# Antibody edits at the interface with a Photorhabdus gp18 domain protein

The target is the cyanophage baseplate Pam3 plug gp18 domain-containing protein from Photorhabdus.

Target sequence: MAGIVEIPLSPINQQFDVQLDGINYKMKLIWRDIAGWILDIMTSDSEPIVTGLPLIFGANLLEQYRHLGFNGSLIFYGDINQEKPLRSNLGEEDKLYFITN

Starting antibody Fv, numbered sequentially along each chain: VH: QVQLVQSGAEVKKPGASVKVSCKASGYTDPVYLMHWVRQAPGQGLEWMGYILPDIGDTNYHQNFKDRVTMTRDTSISTAYMELSRLRSDDTAVYYCARVGVRKPGEKQDIPWGQGTTVTVSS VL: DIVMSQSPSSLSASVGDRVTITCKSSQSLLNERNGKNRLAWYQQKPGKSPKLLIYWGSNLASGVPDRFSGSGSGTDFTLTISSLQPEDFATYYCQQNYDGTTFGQGTKLEIK

Here is the predicted structure of the unmutated complex.
Amino acid sequence: MAGIVEIPLSPINQQFDVQLDGINYKMKLIWRDIAGWILDIMTSDSEPIVTGLPLIFGANLLEQYRHLGFNGSLIFYGDINQEKPLRSNLGEEDKLYFITN
Amino acid sequence: QVQLVQSGAEVKKPGASVKVSCKASGYTDPVYLMHWVRQAPGQGLEWMGYILPDIGDTNYHQNFKDRVTMTRDTSISTAYMELSRLRSDDTAVYYCARVGVRKPGEKQDIPWGQGTTVTVSS
Amino acid sequence: DIVMSQSPSSLSASVGDRVTITCKSSQSLLNERNGKNRLAWYQQKPGKSPKLLIYWGSNLASGVPDRFSGSGSGTDFTLTISSLQPEDFATYYCQQNYDGTTFGQGTKLEIK
């Protein structure tokens, strides 16, 4: 049955290796003052796959990118009372999850 | 550590609906998937779908998507599965199963509810 | 859907026997990038809910005795009980989650 994995984050600009559904990727997160947290997903060799993906609550962030071979959903979950993510909440109250097949 | 307690057995007529509850007891991580699986008498297991209770997101198997609704009440740690337009071949035991957030190095564990018998007879 | 076929449908064995149950899928369950097979095994005793035994083809679930083992890859998988105990009388199901979720039809293990 489908499982759920937390992608650990910190409230800092960061780049790290991550495994999604058994495939190795790199993720990069950059805070932009107006746009909020922006996610890039790259191959393990740092070739771009998806760039400029804003972390927004409550939707599958990869819905528009199913053709790129992602076998799962990427869900950003945070404080229901906030319209936009706060910089300091990343990895604390605002968490990133991957739902695997 | 986590226990799932389901609502009691139900007897329904064709065309009715049934709503089965699944309450988590013990301390639980608020982020998890609740799966629903059914088993007709003398038959195997059939996956129906899941809900992510924290945000209400659902994923239904194609065979059920026009008749099933999965919901939750997070204030009482309870998930629900409602199946409408019942027919005799919906007679089964209905199970909930909880898949929590898996951390690196942890062995997998899937708590299941005790099952809810639903009988659909004319 | 991916079809899961178990064999045998039922078997009888004595305490202490080595038992094997097979599961075949209609397509490969192997994730080629990480080498993990998207296959699990469940045990269900009469009147009880299912219990996870094996995930990813060969990983033992929490609290499962090491007399249970899973093997195989791609389309052909085996659950082995190395020394059958009286509490192992049950029905066993394989389950794929490579594309959606489907279960095998089950194998009923009876104690002689």
């Amino acid at each position: 049955m489908a499982g759920i994995v937390e992608i650990p984050l910190s409230p800092i600009n960061q780049q790290f290796d991550v495994q999604l559904d058994g495939i190795n990727y790199k993720m990069k997160l950059i805070w932009r003052d107006i746009a909020g947290w922006i996610l890039d997903i790259m191959t393990s060799d740092s070739e771009p796959i998806v760039t400029g993906l804003p972390l927004i609550f409550g939707a599958n962030l990869l819905e528009q990118y199913r053709h790129l071979g992602f076998n799962g959903s990427l869900i950003f979950y945070g404080d229901i009372n906030q319209e936009k993510p706060l910089r300091s909440n990343l990895g604390e109250e605002d968490k990133l999850y991957f739902i695997t097949n | 550590q986590v226990q799932l307690v389901q609502s009691g057995a139900e007897v329904k007529k064709p065309g009715a609906s049934v709503k089965v509850s699944c309450k988590a007891s013990g301390y639980t991580d608020p982020v998890y998937l609740m799966h629903w699986v059914r088993q007709a008498p003398g038959q195997g297991l059939e996956w129906m779908g899941y809900i992510l209770p924290d945000i209400g997101d659902t994923n239904y198997h194609q065979n059920f998507k026009d008749r099933v609704t999965m919901t939750r009440d997070t204030s009482i740690s309870t998930a629900y599965m409602e199946l409408s337009r019942l027919r005799s071949d919906d007679t089964a035991v209905y199970y909930c199963a909880r898949v929590g957030v898996r951390k690196p190095g942890e062995k997998q564990d899937i708590p299941w509810g005790q099952g809810t018998t639903v009988t659909v007879s004319s | 859907d991916i079809v899961m076929s178990q064999s045998p449908s039922s078997l009888s064995a004595s305490v202490g026997d080595r038992v094997t149950i097979t599961c075949k899928s209609s397509q490969s369950l192997l994730n080629e990038r990480n080498g993990k097979n998207r296959l699990a095994w469940y045990q269900q005793k009469p009147g009880k809910s299912p219990k996870l035994l094996i995930y990813w083809g060969s990983n033992l679930a929490s609290g499962v005795p090491d007399r249970f083992s899973g093997s195989g890859s791609g389309t052909d998988f085996t659950l082995t009980i190395s020394s059958l105990q009286p509490e192992d009388f049950a029905t066993y199901y394989c389950q794929q989650n490579y594309d959606g979720t489907t279960f095998g039809q089950g194998t009923k293990l009876e104690i002689k």

All structures and effects described here come from computation, not from experiment.

## VH and the target's N-terminal segment

After the VH Arg102Met edit, does predicted binding go down? No, it stays about level. In CDR-H3, the arginine only grazes target Ile4, while the methionine forms a backbone-to-backbone hydrogen bond with it, which needs no particular side chain. VL Asn97 also gains a hydrogen bond to the backbone of target Met1. Arginine seems to contribute little in this setting, and the starting design remains the parent sequence.

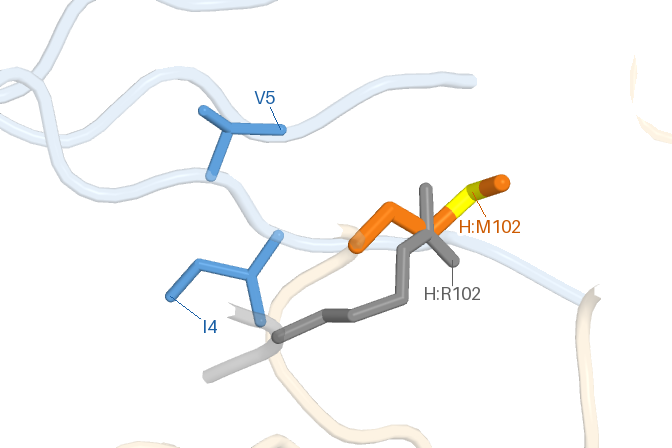
VH Arg102Met beside target Ile4 and Val5, with the old side chain gray, the new one orange and target residues blue. Throughout, dashed lines are the polar contacts of just the one model drawn; only those that persist from model to model count as bonds in the text.

Are VH His35Trp and VH Gly100Asn together a gain-of-affinity pair? No, they reduce predicted affinity and are dropped. The CDR-H1 histidine rests against target Met1 and Ala2 and hydrogen-bonds to the latter's backbone, while the CDR-H3 glycine just brushes target Ile4. The mutant cannot be placed reliably on the target. Both edits add bulk, so crowding is plausible, but neither can be blamed individually.

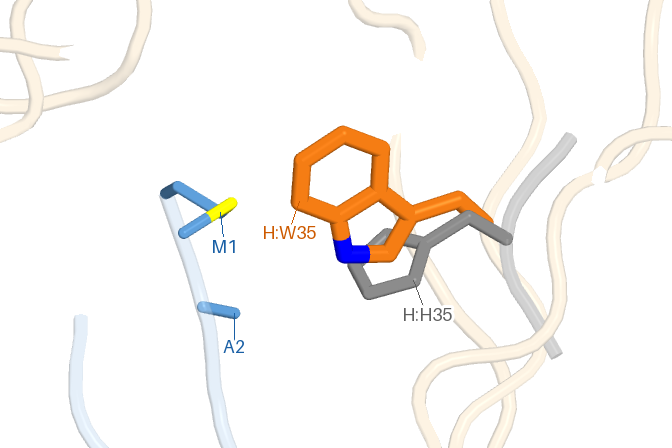
VH His35Trp with target Met1 and Ala2.

How does VH Tyr50Val alter the way the binder recognises the target? Modelled recognition is essentially unchanged. The CDR-H2 tyrosine lies against target Ala2 and Ile99, whereas valine makes no lasting contact. Target Met1 loses its contact with VH Trp47 but gains a backbone hydrogen bond with VL Asn97. The ring appears dispensable, or its loss is offset, and the parent sequence keeps tyrosine.

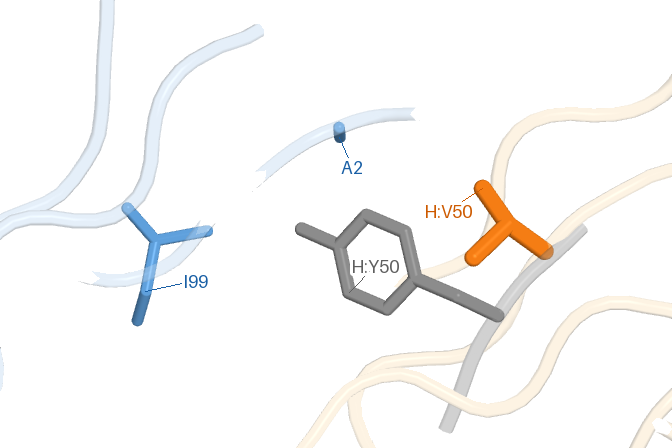
VH Tyr50Val with target Ala2 and Ile99.

If we make VH His35Ile and VH Val99Leu, do we lose affinity? Yes, predicted affinity falls sharply, and neither edit is kept. Isoleucine cannot reproduce the histidine's hydrogen bond to target Ala2. Leucine enlarges a CDR-H3 residue that lightly touches target Ala2, Gly3 and Ile4. Either could disturb the fit, but this mutant yields no dependable bound structure from which to judge.

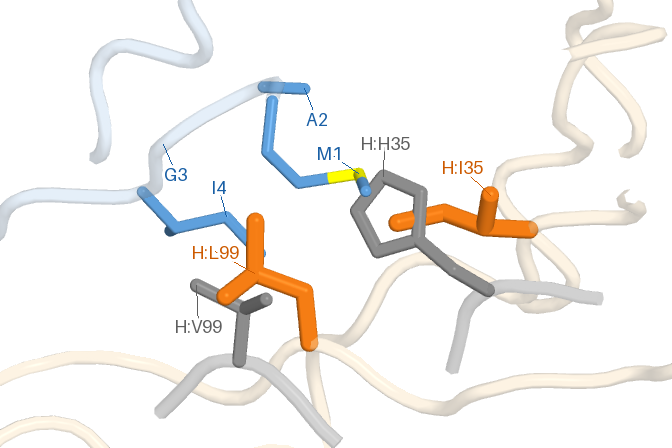
VH His35Ile and VH Val99Leu with target Met1, Ala2, Gly3 and Ile4.

What is the binding outcome of VH Leu33Asp? Predicted binding is severely impaired, so leucine stays. This CDR-H1 side chain covers target Ala2, Gly3 and Ile4, and with aspartate the binder's placement becomes uncertain. A likely reason is that a short, charged group loses the hydrophobic contact and is costly to bury against a nonpolar stretch.

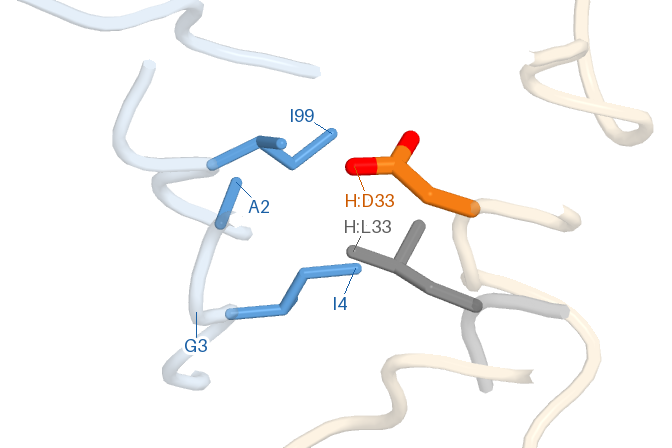
VH Leu33Asp with target Ala2, Gly3, Ile4 and Ile99.

## CDR-H2 and the target strand bearing Ile75 and Tyr77

After VH Asp57Leu, does predicted binding go down? No, it goes up. The aspartate has no consistent partner on the target, while leucine reaches target Ile75. VL Gln95 also comes to rest against target Met1. Pairing aliphatic side chains probably helps by shielding nonpolar surface from water. The edit joins the parent sequence.

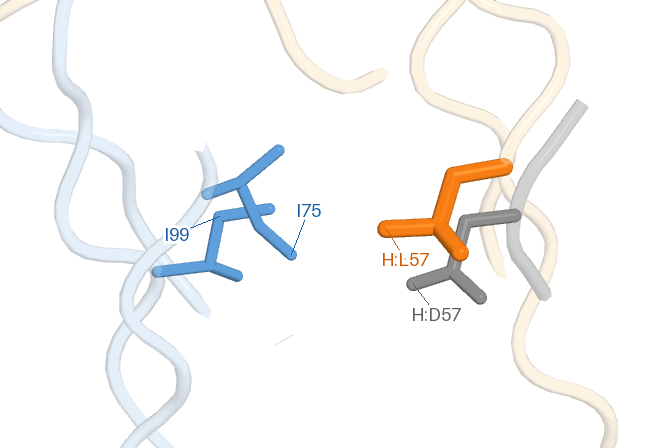
VH Asp57Leu with target Ile75 and Ile99.

Is VH Asp54Pro a gain-of-affinity edit? Yes, predicted affinity improves greatly, and proline is carried forward. Both residues touch target Tyr77, but their surroundings differ. VH Val31 shifts from target Ile4 to Tyr77, and VH Leu52 and VH Ile55 now meet target Ile75, although VL Asn34 loses a hydrogen bond to the backbone of target Asp21. Proline's nonpolar ring may suit the aromatic side chain better than a carboxylate does, and its restricted backbone may help position the loop.

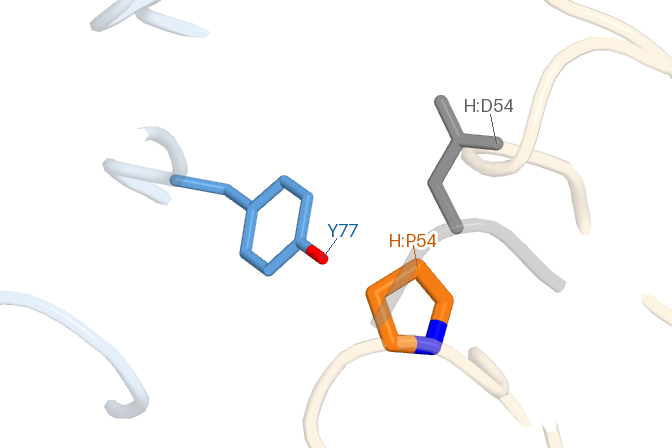
VH Asp54Pro with target Tyr77.

## The VL loops near target Asp21 and Asn101

How do VL Arg33Asn and VL Arg38Tyr together alter recognition? Modelled recognition improves, and both CDR-L1 edits enter the parent sequence. VL Arg33 touches target Gly22 and Ile23, and asparagine retains only the glycine contact. VL Arg38 forms a salt bridge with target Asp21 and lies against target Asn101, hydrogen-bonding to its backbone. Tyrosine sits against both residues and hydrogen-bonds to the aspartate.

Elsewhere, VH Arg102 gains hydrogen bonds to the backbones of target Met1 and Asn101, and VH Ile55 trades target Tyr77 for Ala59. The salt bridge thus appears replaceable, though the gain cannot be assigned to either edit alone.

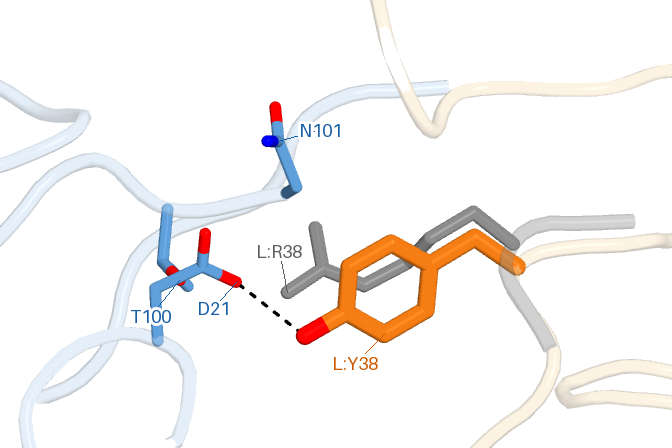
VL Arg38Tyr with target Asp21, Thr100 and Asn101.

If we make VL Tyr98Phe, do we lose affinity? No, predicted affinity is about the same. This CDR-L3 position hydrogen-bonds to target Asn101 through its own backbone, which phenylalanine does too. The hydroxyl seems unnecessary, but removing it brings no clear benefit, so tyrosine remains.

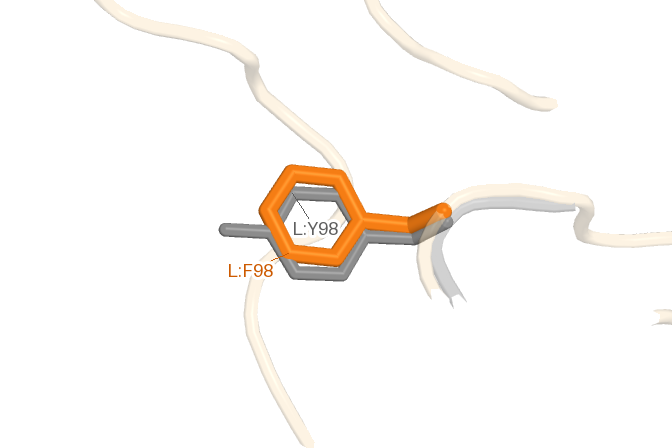
VL Tyr98Phe, with no target residue near enough to be drawn.

What is the binding outcome of VL Asn31Phe? Computed binding is impaired, and the edit is set aside. The CDR-L1 asparagine hydrogen-bonds to the backbone of target Asp21. Phenylalanine instead leans on target Ile23 and Asn71, and VH Arg102 loses its bond to the backbone of target Asn101. The added packing apparently does not repay the lost polar interactions.

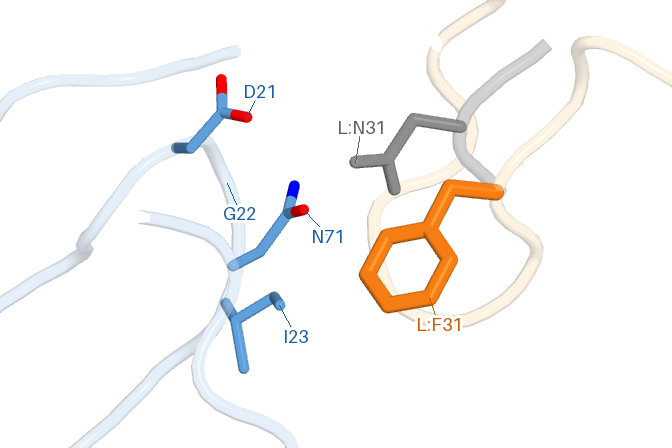
VL Asn31Phe with target Asp21, Gly22, Ile23 and Asn71.

After VL Asn34Ser, does predicted binding go down? No, it stays roughly level. Asparagine rests against target Gly22, while the shorter serine only skims target Gln19 and Gly22. This loop contact seems to matter little, at least between small polar residues, and the parent sequence is unchanged.

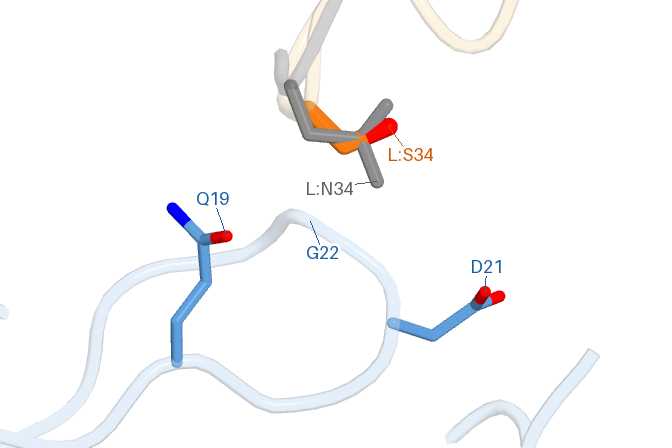
VL Asn34Ser with target Gln19, Asp21 and Gly22.

## CDR-H1 and CDR-H3

Is VH Leu33Val a gain-of-affinity edit? No, it greatly reduces predicted affinity, and leucine is retained. In the parent sequence, leucine spans target Ala2, Gly3, Ile4 and Ile99, of which valine reaches only Ile4. VL Tyr38 also loses its packing against target Asp21. New contacts from VH Leu52 to target Ile99 and from VH Val101 to target Ile4 do not compensate. Together with the aspartate mutant, this suggests that the position needs leucine's reach as well as its hydrophobicity.

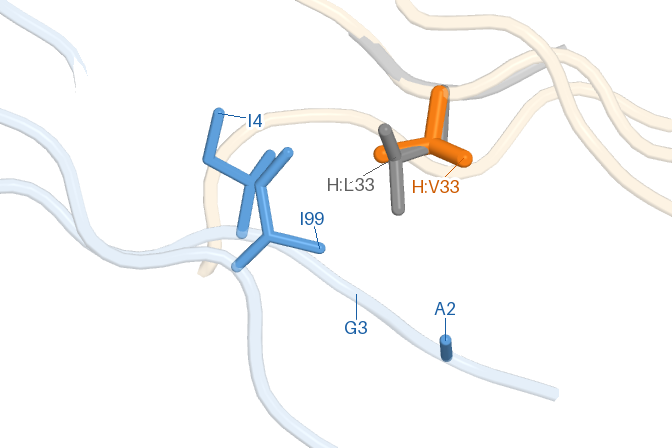
VH Leu33Val with target Ala2, Gly3, Ile4 and Ile99.

How does VH Pro30Phe alter recognition? Modelled recognition hardly changes. Neither residue holds a persistent target contact from this CDR-H1 position, although VH Ile55 regains its contact with target Tyr77. A large ring presumably offers little without a surface to lie on, and proline stays.

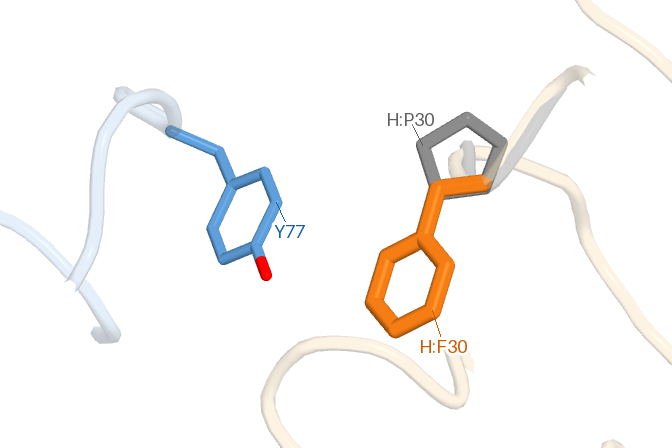
VH Pro30Phe with target Tyr77.

If we make VH His35Met, do we lose affinity? Yes, predicted affinity falls steeply, and the edit is dropped. Methionine keeps neither the histidine's contacts with target Met1 and Ala2 nor its hydrogen bond. VH Leu33 also loses target Gly3, VH Trp47 loses target Met1, and VH Arg102 no longer bonds to that residue's backbone. VH Pro30 gains target Tyr77, and VH Val31 and VH Val101 gain target Ile4, without making up the difference.

This single edit isolates the histidine, which probably holds the target's N-terminus in place through ring shape and hydrogen bonding. That reading also fits the paired mutants carrying tryptophan or isoleucine here.

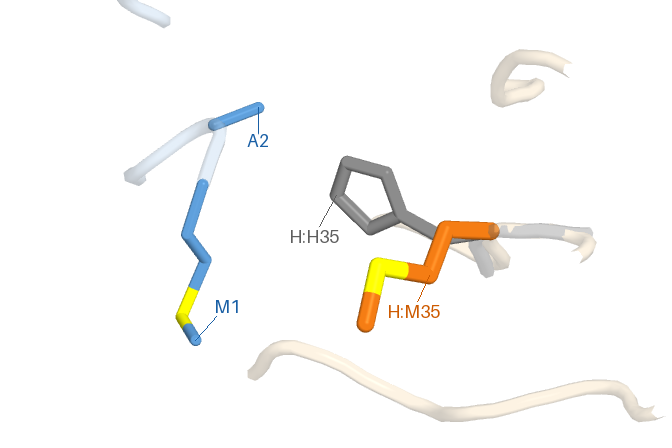
VH His35Met with target Met1 and Ala2.

What is the binding outcome of VH Arg102Glu? Predicted binding is impaired, so arginine stays. Glutamate preserves the backbone pairing with target Ile4 and the contact with target Val5, but loses the hydrogen bonds to the backbones of target Met1 and Asn101. Target Asn101 also loses its contact with VL Tyr38 and its bond to VL Tyr98.

The likely cause is that glutamate's side chain cannot donate hydrogen bonds as arginine's does. Methionine may be tolerated in the starting design because arginine does not make those bonds there.

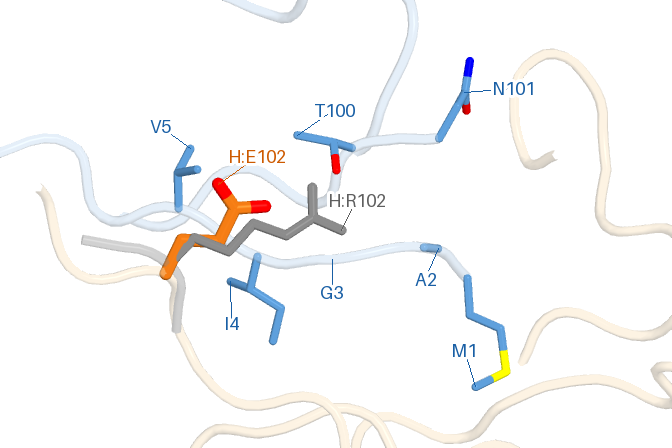
VH Arg102Glu with target Met1 through Val5, Thr100 and Asn101.

## The whole interface

The best design carries VH Asp54Pro, VH Asp57Leu, VL Arg33Asn and VL Arg38Tyr. It is predicted to bind far better than the start, and its interface is modelled with confidence.

Final sequence: VH: QVQLVQSGAEVKKPGASVKVSCKASGYTDPVYLMHWVRQAPGQGLEWMGYILPPIGLTNYHQNFKDRVTMTRDTSISTAYMELSRLRSDDTAVYYCARVGVRKPGEKQDIPWGQGTTVTVSS VL: DIVMSQSPSSLSASVGDRVTITCKSSQSLLNENNGKNYLAWYQQKPGKSPKLLIYWGSNLASGVPDRFSGSGSGTDFTLTISSLQPEDFATYYCQQNYDGTTFGQGTKLEIK

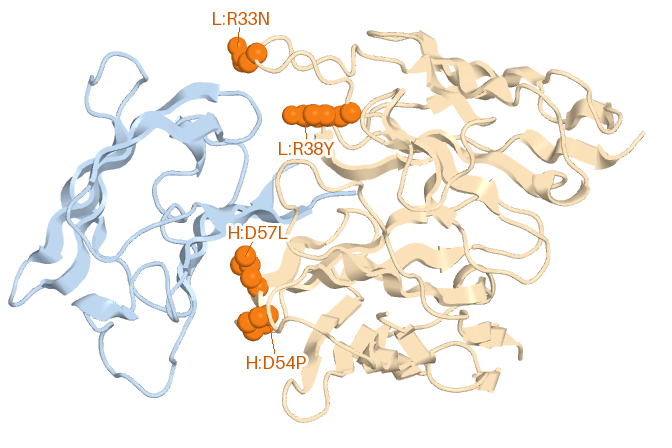
The final complex, with the target pale blue, the binder pale orange and side chains that differ from the start as orange spheres.

The predictions favor a close fit around the target's N-terminus. VH His35 supplies a hydrogen-bonding ring at target Met1 and Ala2, and VH Leu33 supplies a nonpolar side chain long enough to span target Ala2 to Ile4. VH Arg102 adds a long hydrogen-bond donor that reaches both ends of the target chain.

Near target Ile75 and Tyr77, the predictions favor nonpolar VH Pro54 and VH Leu57 over aspartates, although the leucine's direct contact is not among those in the final model. Near target Asp21, they favor a small polar VL Asn31 and an aromatic, hydrogen-bonding VL Tyr38, the latter tested only alongside VL Asn33.

VH positions 30 and 50 and VL positions 34 and 98 tolerate the edits tried. The changes to avoid, according to the predictions, are replacing VH His35, shortening or charging VH Leu33, making VH Arg102 acidic, and trading the hydrogen bond of VL Asn31 for hydrophobic bulk.